Side-chain replacements in a nanobody against a bacterial MOSC domain-containing protein

The target is a bacterial MOSC domain-containing protein, or possibly one domain of it. The site consists mostly of loops, bordered by strand residues and a helical proline.

Target sequence: MPIIIGPIVQLQIHLGPLKVGEKGAKRYVTDPITVLERLRVSPDGVVGLHGGEEVLDAHHRAHTLRKNEDGMHGVSVGFTSHYRAMQQRFGEHMRVGCAGENLIVEASRRVEPAEVGAGFVILDSAGREKGRLVDLVVAHPCKPFTGFAHRDEAVPPGVFQESLQFLDGGTRGFYCTWAGQPAVLRLGDRLALA

Starting nanobody (VHH) sequence: QVQLVESGGGMVQPGGSLRLSCAASGFTLSATAMSWVRRAPGKGPEWVSTIRSADDYKSYADSVKGRFTISRDNAKNTLYLQMNSLKPEDTALYYCARYSIYSPPGGFAHWGQGTQVTVSS

The two are predicted to dock like this:
Amino acid sequence: MPIIIGPIVQLQIHLGPLKVGEKGAKRYVTDPITVLERLRVSPDGVVGLHGGEEVLDAHHRAHTLRKNEDGMHGVSVGFTSHYRAMQQRFGEHMRVGCAGENLIVEASRRVEPAEVGAGFVILDSAGREKGRLVDLVVAHPCKPFTGFAHRDEAVPPGVFQESLQFLDGGTRGFYCTWAGQPAVLRLGDRLALA
Amino acid sequence: QVQLVESGGGMVQPGGSLRLSCAASGFTLSATAMSWVRRAPGKGPEWVSTIRSADDYKSYADSVKGRFTISRDNAKNTLYLQMNSLKPEDTALYYCARYSIYSPPGGFAHWGQGTQVTVSS
């Protein structure tokens, strides 16, 4: 008996890297984030349909710039409740989806790492299981994203560290691995605790 | 308490074979993805292979594809790495490792002590 968290309300991929510039001085940009109506998911990651073509998400195992050689964590999930907390802390520029998650779920409360150890189930609108998200890890903040949260303005090192801590612990959601057969995810599909 | 104990290392000539084992306790090995990682002398950790929890999908670093095989025996709660056609560059301390929800970026929550593999004439 799954506990329903809420419906998927936004689906997106990265058309290119979100961290740009020279090593040690990279800035976070949101322009490559592309919202779509449907995504195909598989154990290898996410594929979007854009302009009549299939486009690999930046974390897909087959992507030329991939970081996930081990074939893990090709799907990311975020929550509207977490975005409300980020907006309250940092401001309205923290728009839903700015962290680049593939799936954004409408949630009435924070989804804590302690409660998601068994992973997630994706259900269609009729309640039928489409697949599972397993082997979850917290999506940790990076310095460029934390800089973006501060509007790329200089802040004291202690304030920056507090912001990293705030953005950690599940605030930016989770990276996951799709288990099972490839599936198409749509708005209105629901996320549940496994 | 989670515990991972590697064994099966040793000295072998180039072209030889070894089978590494990782005995797991304190958790069900089939319920989590498991990896082999190695650390060569003077080098940082290098990912070798992963077996996924849900579908037993197996992935390998390019440097070991076709030579190494990851597997597990769920009844014995044990992970294996069969290493064939060994080369001197495979010389390293080999660890089994697992993810958890709190794993750091590019890292693992739990590690074994490692087992040494030395490939030399």
């Amino acid at each position: 008996m799954p506990i329903i968290i809420g419906p998927i309300v936004q689906l997106q991929i990265h058309l290119g890297p979100l961290k740009v510039g020279e090593k040690g001085a990279k800035r976070y940009v949101t322009d490559p984030i592309t919202v779509l109506e449907r995504l195909r998911v598989s154990p290898d990651g996410v594929v979007g349909l854009h302009g009549g073509e299939e486009v690999l998400d930046a974390h897909h195992r087959a992507h030329t710039l991939r970081k996930n050689e081990d074939g893990m964590h090709g799907v990311s999930v975020g929550f509207t409740s977490h975005y409300r907390a980020m907006q309250q802390r940092f401001g309205e520029h923290m728009r839903v989806g700015c962290a680049g998650e593939n799936l954004i779920v409408e949630a009435s409360r924070r989804v804590e790492p302690a409660e998601v150890g068994a992973g997630f189930v994706i259900l269609d609108s009729a309640g039928r299981e489409k697949g599972r998200l397993v082997d979850l890890v917290v999506a940790h903040p990076c310095k460029p994203f934390t800089g973006f949260a501060h509007r790329d303005e200089a802040v004291p090192p202690g304030v920056f560290q507090e912001s990293l801590q705030f953005l950690d612990g599940g605030t930016r959601g989770f990276y996951c691995t799709w288990a099972g057969q490839p599936a198409v995810l749509r708005l209105g599909d629901r996320l549940a605790l496994a | 308490q989670v515990q991972l104990v590697e064994s099966g290392g040793g000295m072998v000539q180039p072209g030889g074979s070894l089978r590494l084992s990782c005995a797991a306790s304190g958790f069900t090995l089939s319920a989590t993805a498991m990896s082999w990682v190695r650390r060569a002398p003077g080098k940082g950790p290098e990912w070798v292979s992963t077996i996924r929890s849900a579908d037993d999908y197996k992935s390998y670093a390019d440097s070991v594809k076709g030579r190494f095989t990851i597997s597990r025996d769920n009844a014995k709660n044990t992970l294996y790495l069969q290493m064939n056609s060994l080369k001197p560059e495979d010389t390293a301390l080999y660890y089994c490792a697992r993810y958890s929800i709190y794993s750091p970026p590019g890292g693992f929550a739990h590690w074994g002590q490692g087992t040494q593999v030395t490939v030399s004439s």

All structures and effects on binding are computed, and none has been tested experimentally. Numbering is sequential along each chain and follows no antibody scheme. Each trial modifies the baseline, meaning the best design so far.

1. According to the prediction, the T50Y variant binds far worse than the starting design, which remains the baseline. Thr50 in CDR2 rests against target Met72, and with tyrosine there the nanobody cannot be placed reliably. The space beside the methionine probably suits a short side chain and cannot take an aromatic ring.

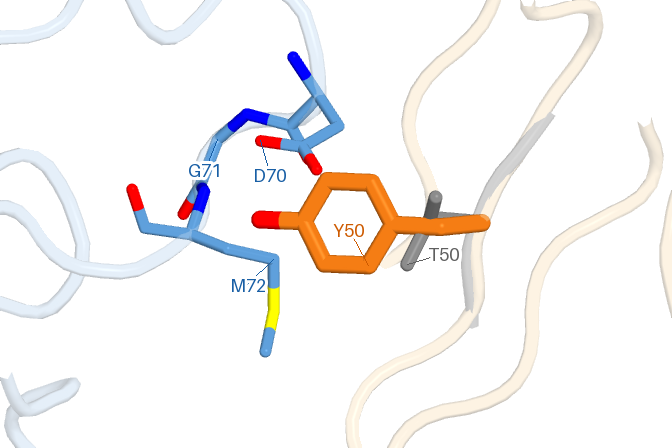
T50Y is overlaid on the baseline pose, with the old side chain in gray, the new one in orange and target Asp70, Gly71 and Met72 in blue. Dashes in these pictures mark polar contacts in a single prediction; some don't hold up in repeat predictions, and the text doesn't count them.

2. With A33G/Y99I/S100D, the complex is predicted to form more readily. In CDR1, Gly33 gives up alanine's contact with target Met72 but keeps the backbone hydrogen bond to target Asp135. In CDR3, Tyr99 hydrogen-bonds to target Asp70 and lies against Met72, His73 and Val137, whereas the smaller Ile99 meets target Asp135 and Val137. Binder residue 100 only grazes the target in either form. Less bulk may let the loops seat more comfortably, although no single replacement can be credited. All three enter the baseline.

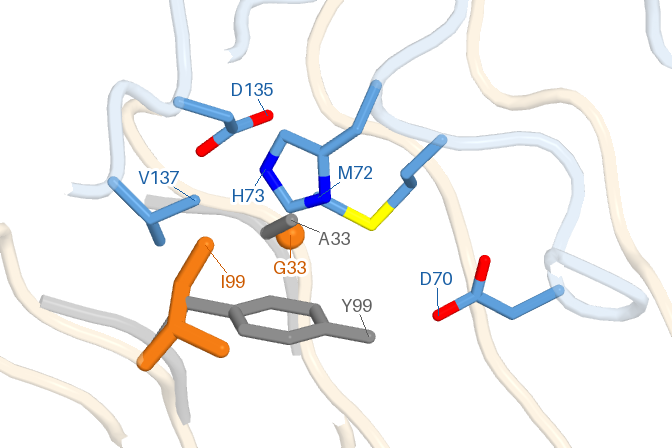
Y99I and A33G are shown with target Asp70, Met72, His73, Asp135 and Val137.

3. For T32Y/I101M/P104T, modeled binding is weaker than that of the baseline, which is retained. In CDR3, Met101 keeps isoleucine's hydrophobic contacts and adds packing against target Val138 and a backbone hydrogen bond to Leu136, while Thr104 makes fuller contact with target His140 than proline does. However, Tyr32 in CDR1 loses threonine's hydrogen bond to target Asp135, and binder Ile99 also stops packing there. The losses at this aspartate may outweigh the gains.

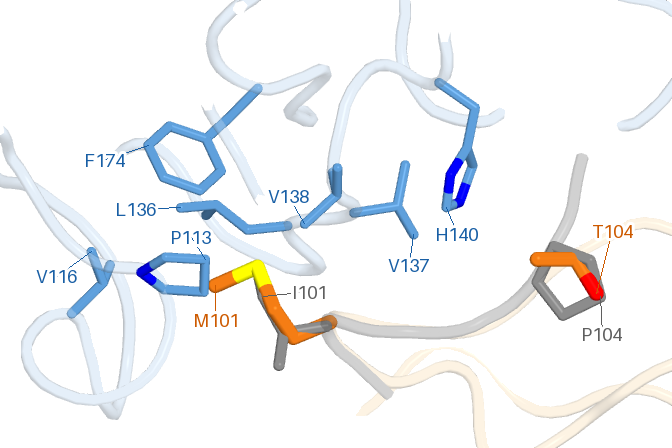
I101M and P104T are shown with target Pro113, Val116, Leu136 to Val138, His140 and Phe174.

4. Versus the baseline, G33W is expected to be a far weaker binder, and it is not kept. Gly33 bonds through its backbone to target Asp135, whereas Trp33 appears in a different binding arrangement, against target Leu15, His50, Glu53 and Val55, with a hydrogen bond to Glu53. The indole probably cannot fit where the backbone approaches the original site so closely.

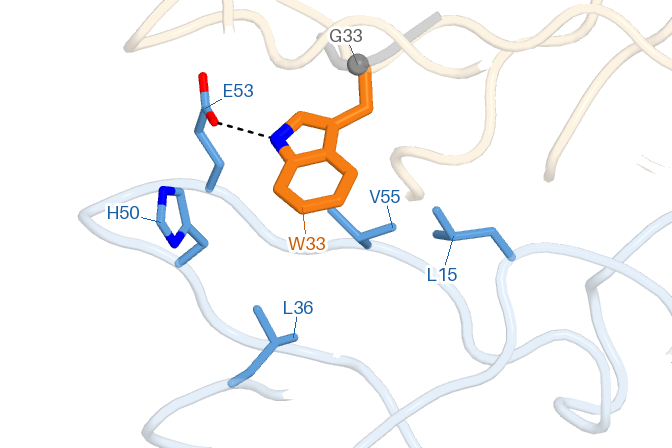
G33W is shown near target Leu15, His50, Glu53 and Val55, with the baseline overlaid on the variant's pose.

5. The A31L/R52T/I99T variant is computed to bind far less tightly, so the baseline stands. Arg52 in CDR2 forms a salt bridge with target Asp44, hydrogen-bonds to the target backbone at Pro43 and Gly71, and lies against Pro43, Met72 and Thr177. The variant docks differently: Thr52 meets target Val29 and Asp31, Thr99 trades target Asp135 and Val137 for a bond to the backbone of that same Asp31, and Leu31 has no lasting contact. Losing the arginine's reach and charge is a plausible cause, though it is not isolated here.

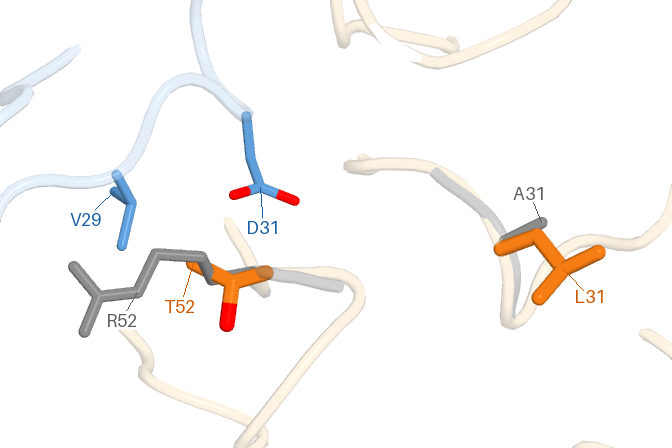
R52T and A31L are shown with target Val29 and Asp31, with the baseline overlaid on the variant's pose.

6. When R52Y is introduced, predicted binding is greatly weakened, and the baseline is unchanged. No dependable arrangement of the complex emerges. Tyrosine lacks the positive charge that pairs with target Asp44 and the multiple donors that reach the target backbone, which suggests that bulk alone cannot substitute for arginine.

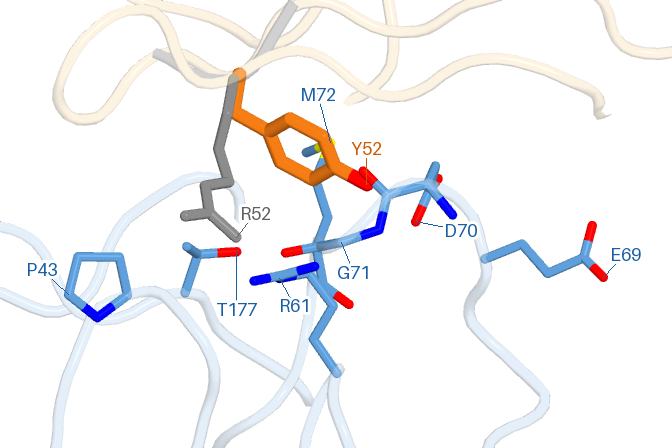
R52Y is overlaid on the baseline pose near target Pro43, Arg61, Gly71, Met72 and Thr177.

7. The prediction has A31D binding better than the baseline, and the replacement is carried forward. This CDR1 residue only brushes target Asp135, whether as alanine or aspartate. A salt bridge appears elsewhere, between framework Asp62 and target Arg66, but the contacts at the replaced position do not explain the gain.

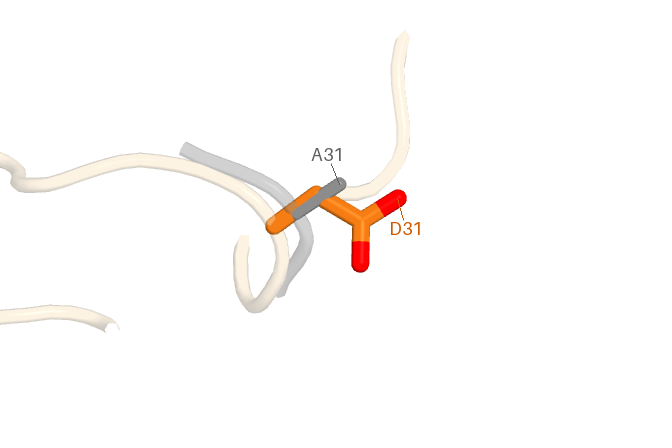
A31D is shown with no target residue near enough to be drawn.

8. With T32H/A54Y/S59Y, the complex is expected to form less readily, and the set is dropped. Both CDR2 tyrosines broaden their contacts. Tyr54 adds target Arg132 and Val134 to alanine's contact with Ala179, and Tyr59 spreads over target Pro43, Asp70, Gly71 and Met72, bonding to the backbone of Pro43 where serine bonds to that of Asp70. Meanwhile, binder Arg52 shifts toward target Trp178 and Ala179, losing its Pro43 hydrogen bond and Asp44 salt bridge, and His32 loses threonine's bond to target Asp135. The rings may gain their contacts at the arginine's expense.

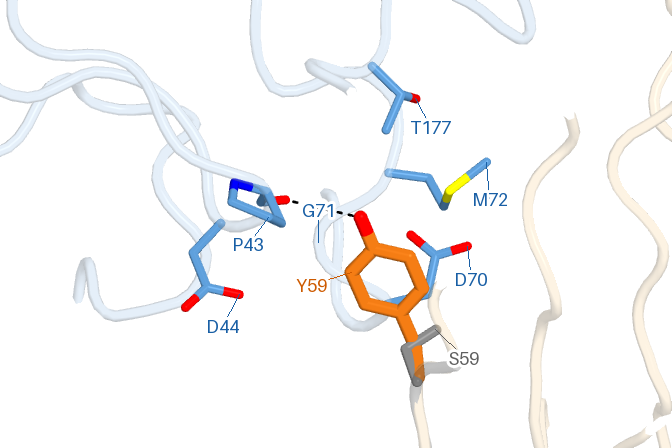
S59Y is shown near target Pro43, Asp44, Asp70 and Met72, with the baseline overlaid on the variant's pose.

9. For S103R, computed binding is far weaker than that of the baseline, so serine stays. Ser103 in CDR3 makes a backbone hydrogen bond to target His140, while the arginine variant has no trustworthy placement. Since that bond does not require the serine side chain, arginine's size or charge is the likelier problem.

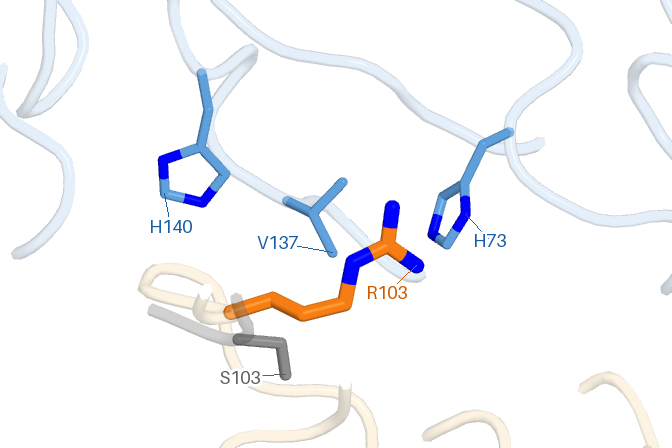
S103R is shown with target His73, Val137 and His140.

10. Against the baseline, S103Y is predicted to be much the weaker binder and is discarded. Tyr103 loses the backbone bond and only skims target Val137 and His140. Binder Ile99 also comes away from target Asp135 and Val137, and binder Pro105 from His140. A large residue here, even an uncharged one, appears to unseat the neighboring parts of CDR3.

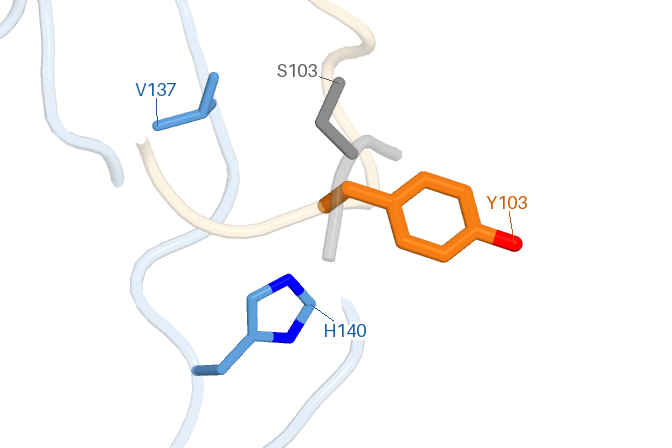
S103Y is shown with target Val137 and His140.

11. The T32V/Y57E/I99V variant binds about as tightly as the baseline in the model and is not adopted. Val32 has no hydroxyl to bond with target Asp135. In CDR2, Glu57 exchanges tyrosine's hydrogen bond and packing with target Arg61 for a salt bridge. Val99 keeps target Val137 and touches His73 in place of Asp135. These changes may each be mild, or they may offset one another.

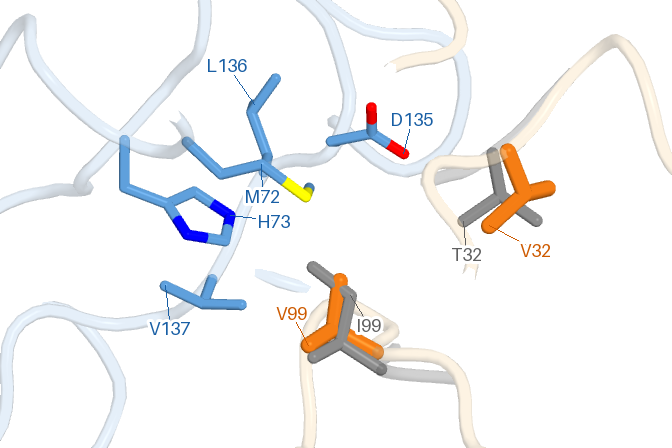
I99V and T32V are shown with target Met72, His73 and Asp135 to Val137.

12. When G33A/I99K/P105V is introduced, modeled binding is weakened, and the baseline holds. Ala33 regains contact with target Met72, but Lys99 leaves target Asp135 and Val137 for His73, and Val105 leaves target His140 and scarcely reaches Asn68. The nanobody shifts, breaking the hydrogen bonds from its Thr32 to target Asp135 and from its Arg52 to target Pro43. A charged lysine probably suits the valine surface poorly, and removing proline may loosen CDR3, but these effects cannot be separated.

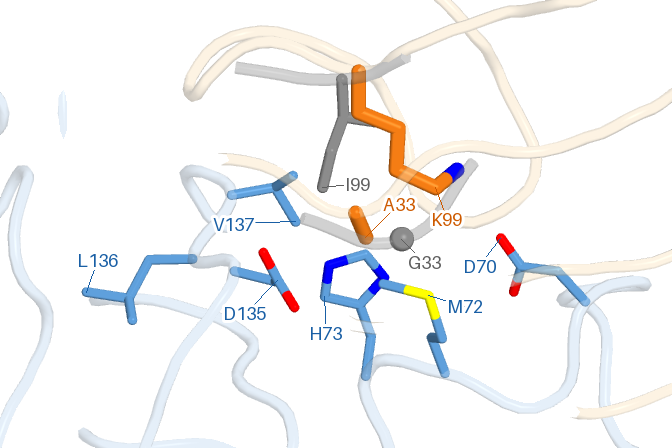
I99K and G33A are shown with target Asp70, Met72, His73, Asp135 and Val137.

13. According to the prediction, S59T/D100T/S103K binds far worse than the baseline, which is kept. Beforehand, binder Ser59 bonds to the backbone of target Asp70, Asp100 makes only glancing contact, and Ser103 bonds to target His140. The variant's placement is too uncertain to assign contacts. Lys103 is a reasonable suspect given the results with arginine and tyrosine, although either threonine could contribute.

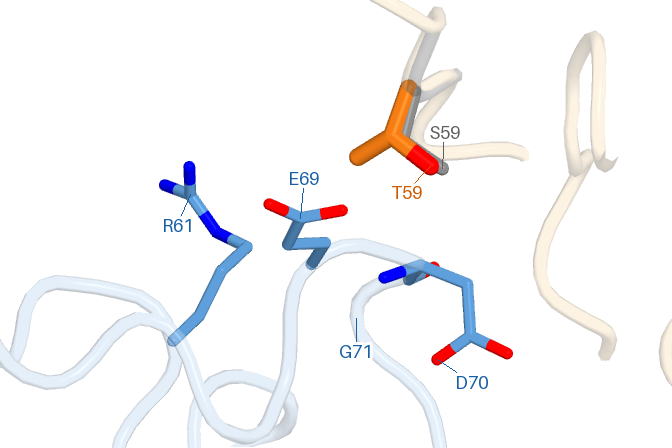
S59T is overlaid on the baseline pose near target Arg61, Glu69, Asp70 and Gly71.

14. With Y102Q/P104G/A109G, the complex is computed to form more readily, and all three CDR3 replacements join the baseline. Gln102 gives up tyrosine's contact with target Pro113, and both it and Gly104 make backbone hydrogen bonds to target His140, which Pro104 hardly touches. Binder Ser103 loses its own bond to that histidine, and binder Pro105 moves from it onto target Val137 and Tyr175. Residue 109 has no persistent target contact before or after. Glycine's flexibility may let the loop refit around His140, though the individual contributions are unresolved.

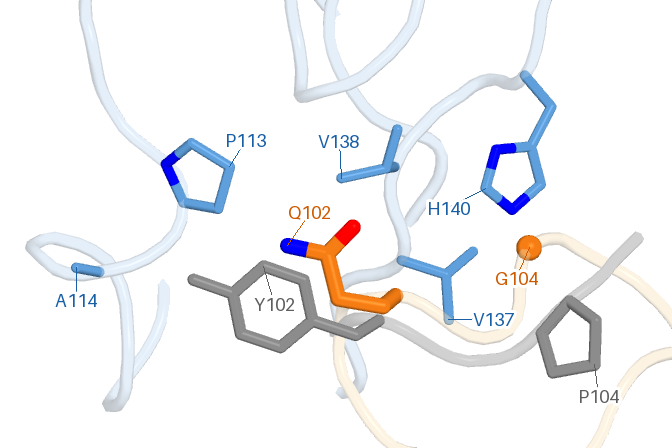
Y102Q and P104G are shown with target Pro113, Val137, Val138 and His140.

15. For R52T/S59Y/I101F, predicted binding is far weaker than that of the baseline, and the set is not kept. No reliable complex is obtained. The replacements remove the polar network of binder Arg52 and the small Ser59 beside target Asp70. They also put a ring where Ile101 fits against target Pro113, Leu136, Val137 and Phe174. Losing the arginine could be sufficient, so the effect of Phe101 itself is unknown.

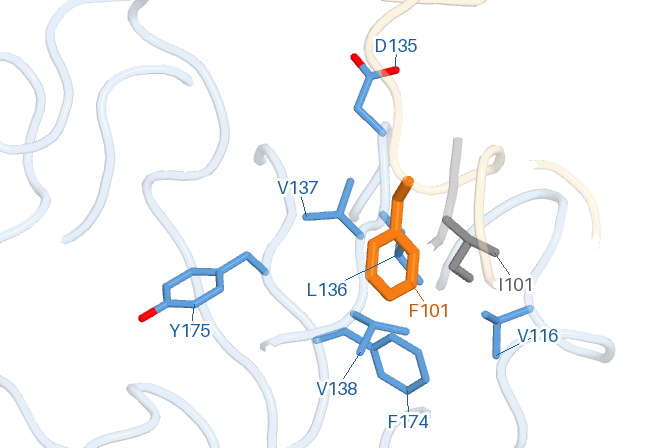
I101F is overlaid on the baseline pose near target Val116, Leu136 to Val138 and Phe174.

The best design is that of trial 14. It carries A31D/A33G/Y99I/S100D/Y102Q/P104G/A109G and is predicted to bind far better than the starting nanobody, with a confidently modeled interface.

Final sequence: QVQLVESGGGMVQPGGSLRLSCAASGFTLSDTGMSWVRRAPGKGPEWVSTIRSADDYKSYADSVKGRFTISRDNAKNTLYLQMNSLKPEDTALYYCARIDIQSGPGGFGHWGQGTQVTVSS

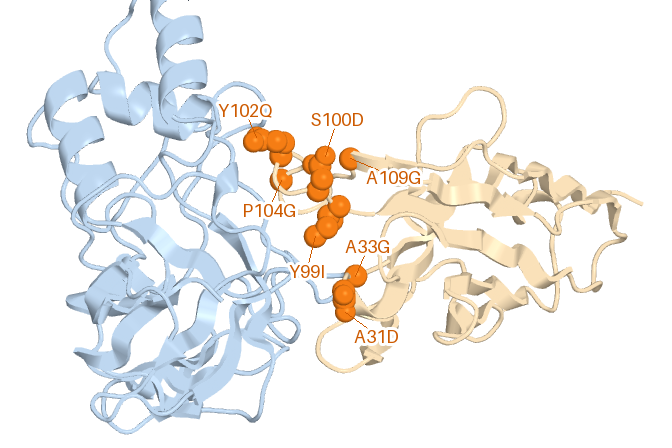
The final complex is shown with the target in pale blue, the binder in pale orange and the side chains that differ from the start as orange spheres.

Against this target, the predictions favor a CDR2 with arginine at 52, reaching target Asp44 and the backbone of Pro43 and Gly71, and short polar residues at 50 and 59 beside target Asp70 and Met72. Binder Tyr57 and Asp62 engage target Arg61 and Arg66, while Thr32, Ser53 and the backbone of a small residue at 33 bond to target Asp135. Aspartate is favored at binder position 31, for unclear reasons. In CDR3, the preferred pattern is aliphatic side chains at 99 and 101 against the surface around target Val137, followed by a loop that keeps serine at 103 and offers its backbone to target His140. The predictions argue against replacing Arg52 or placing bulky side chains at binder positions 33, 50 and 103, and they do not reward extra packing that comes with the loss of established polar contacts.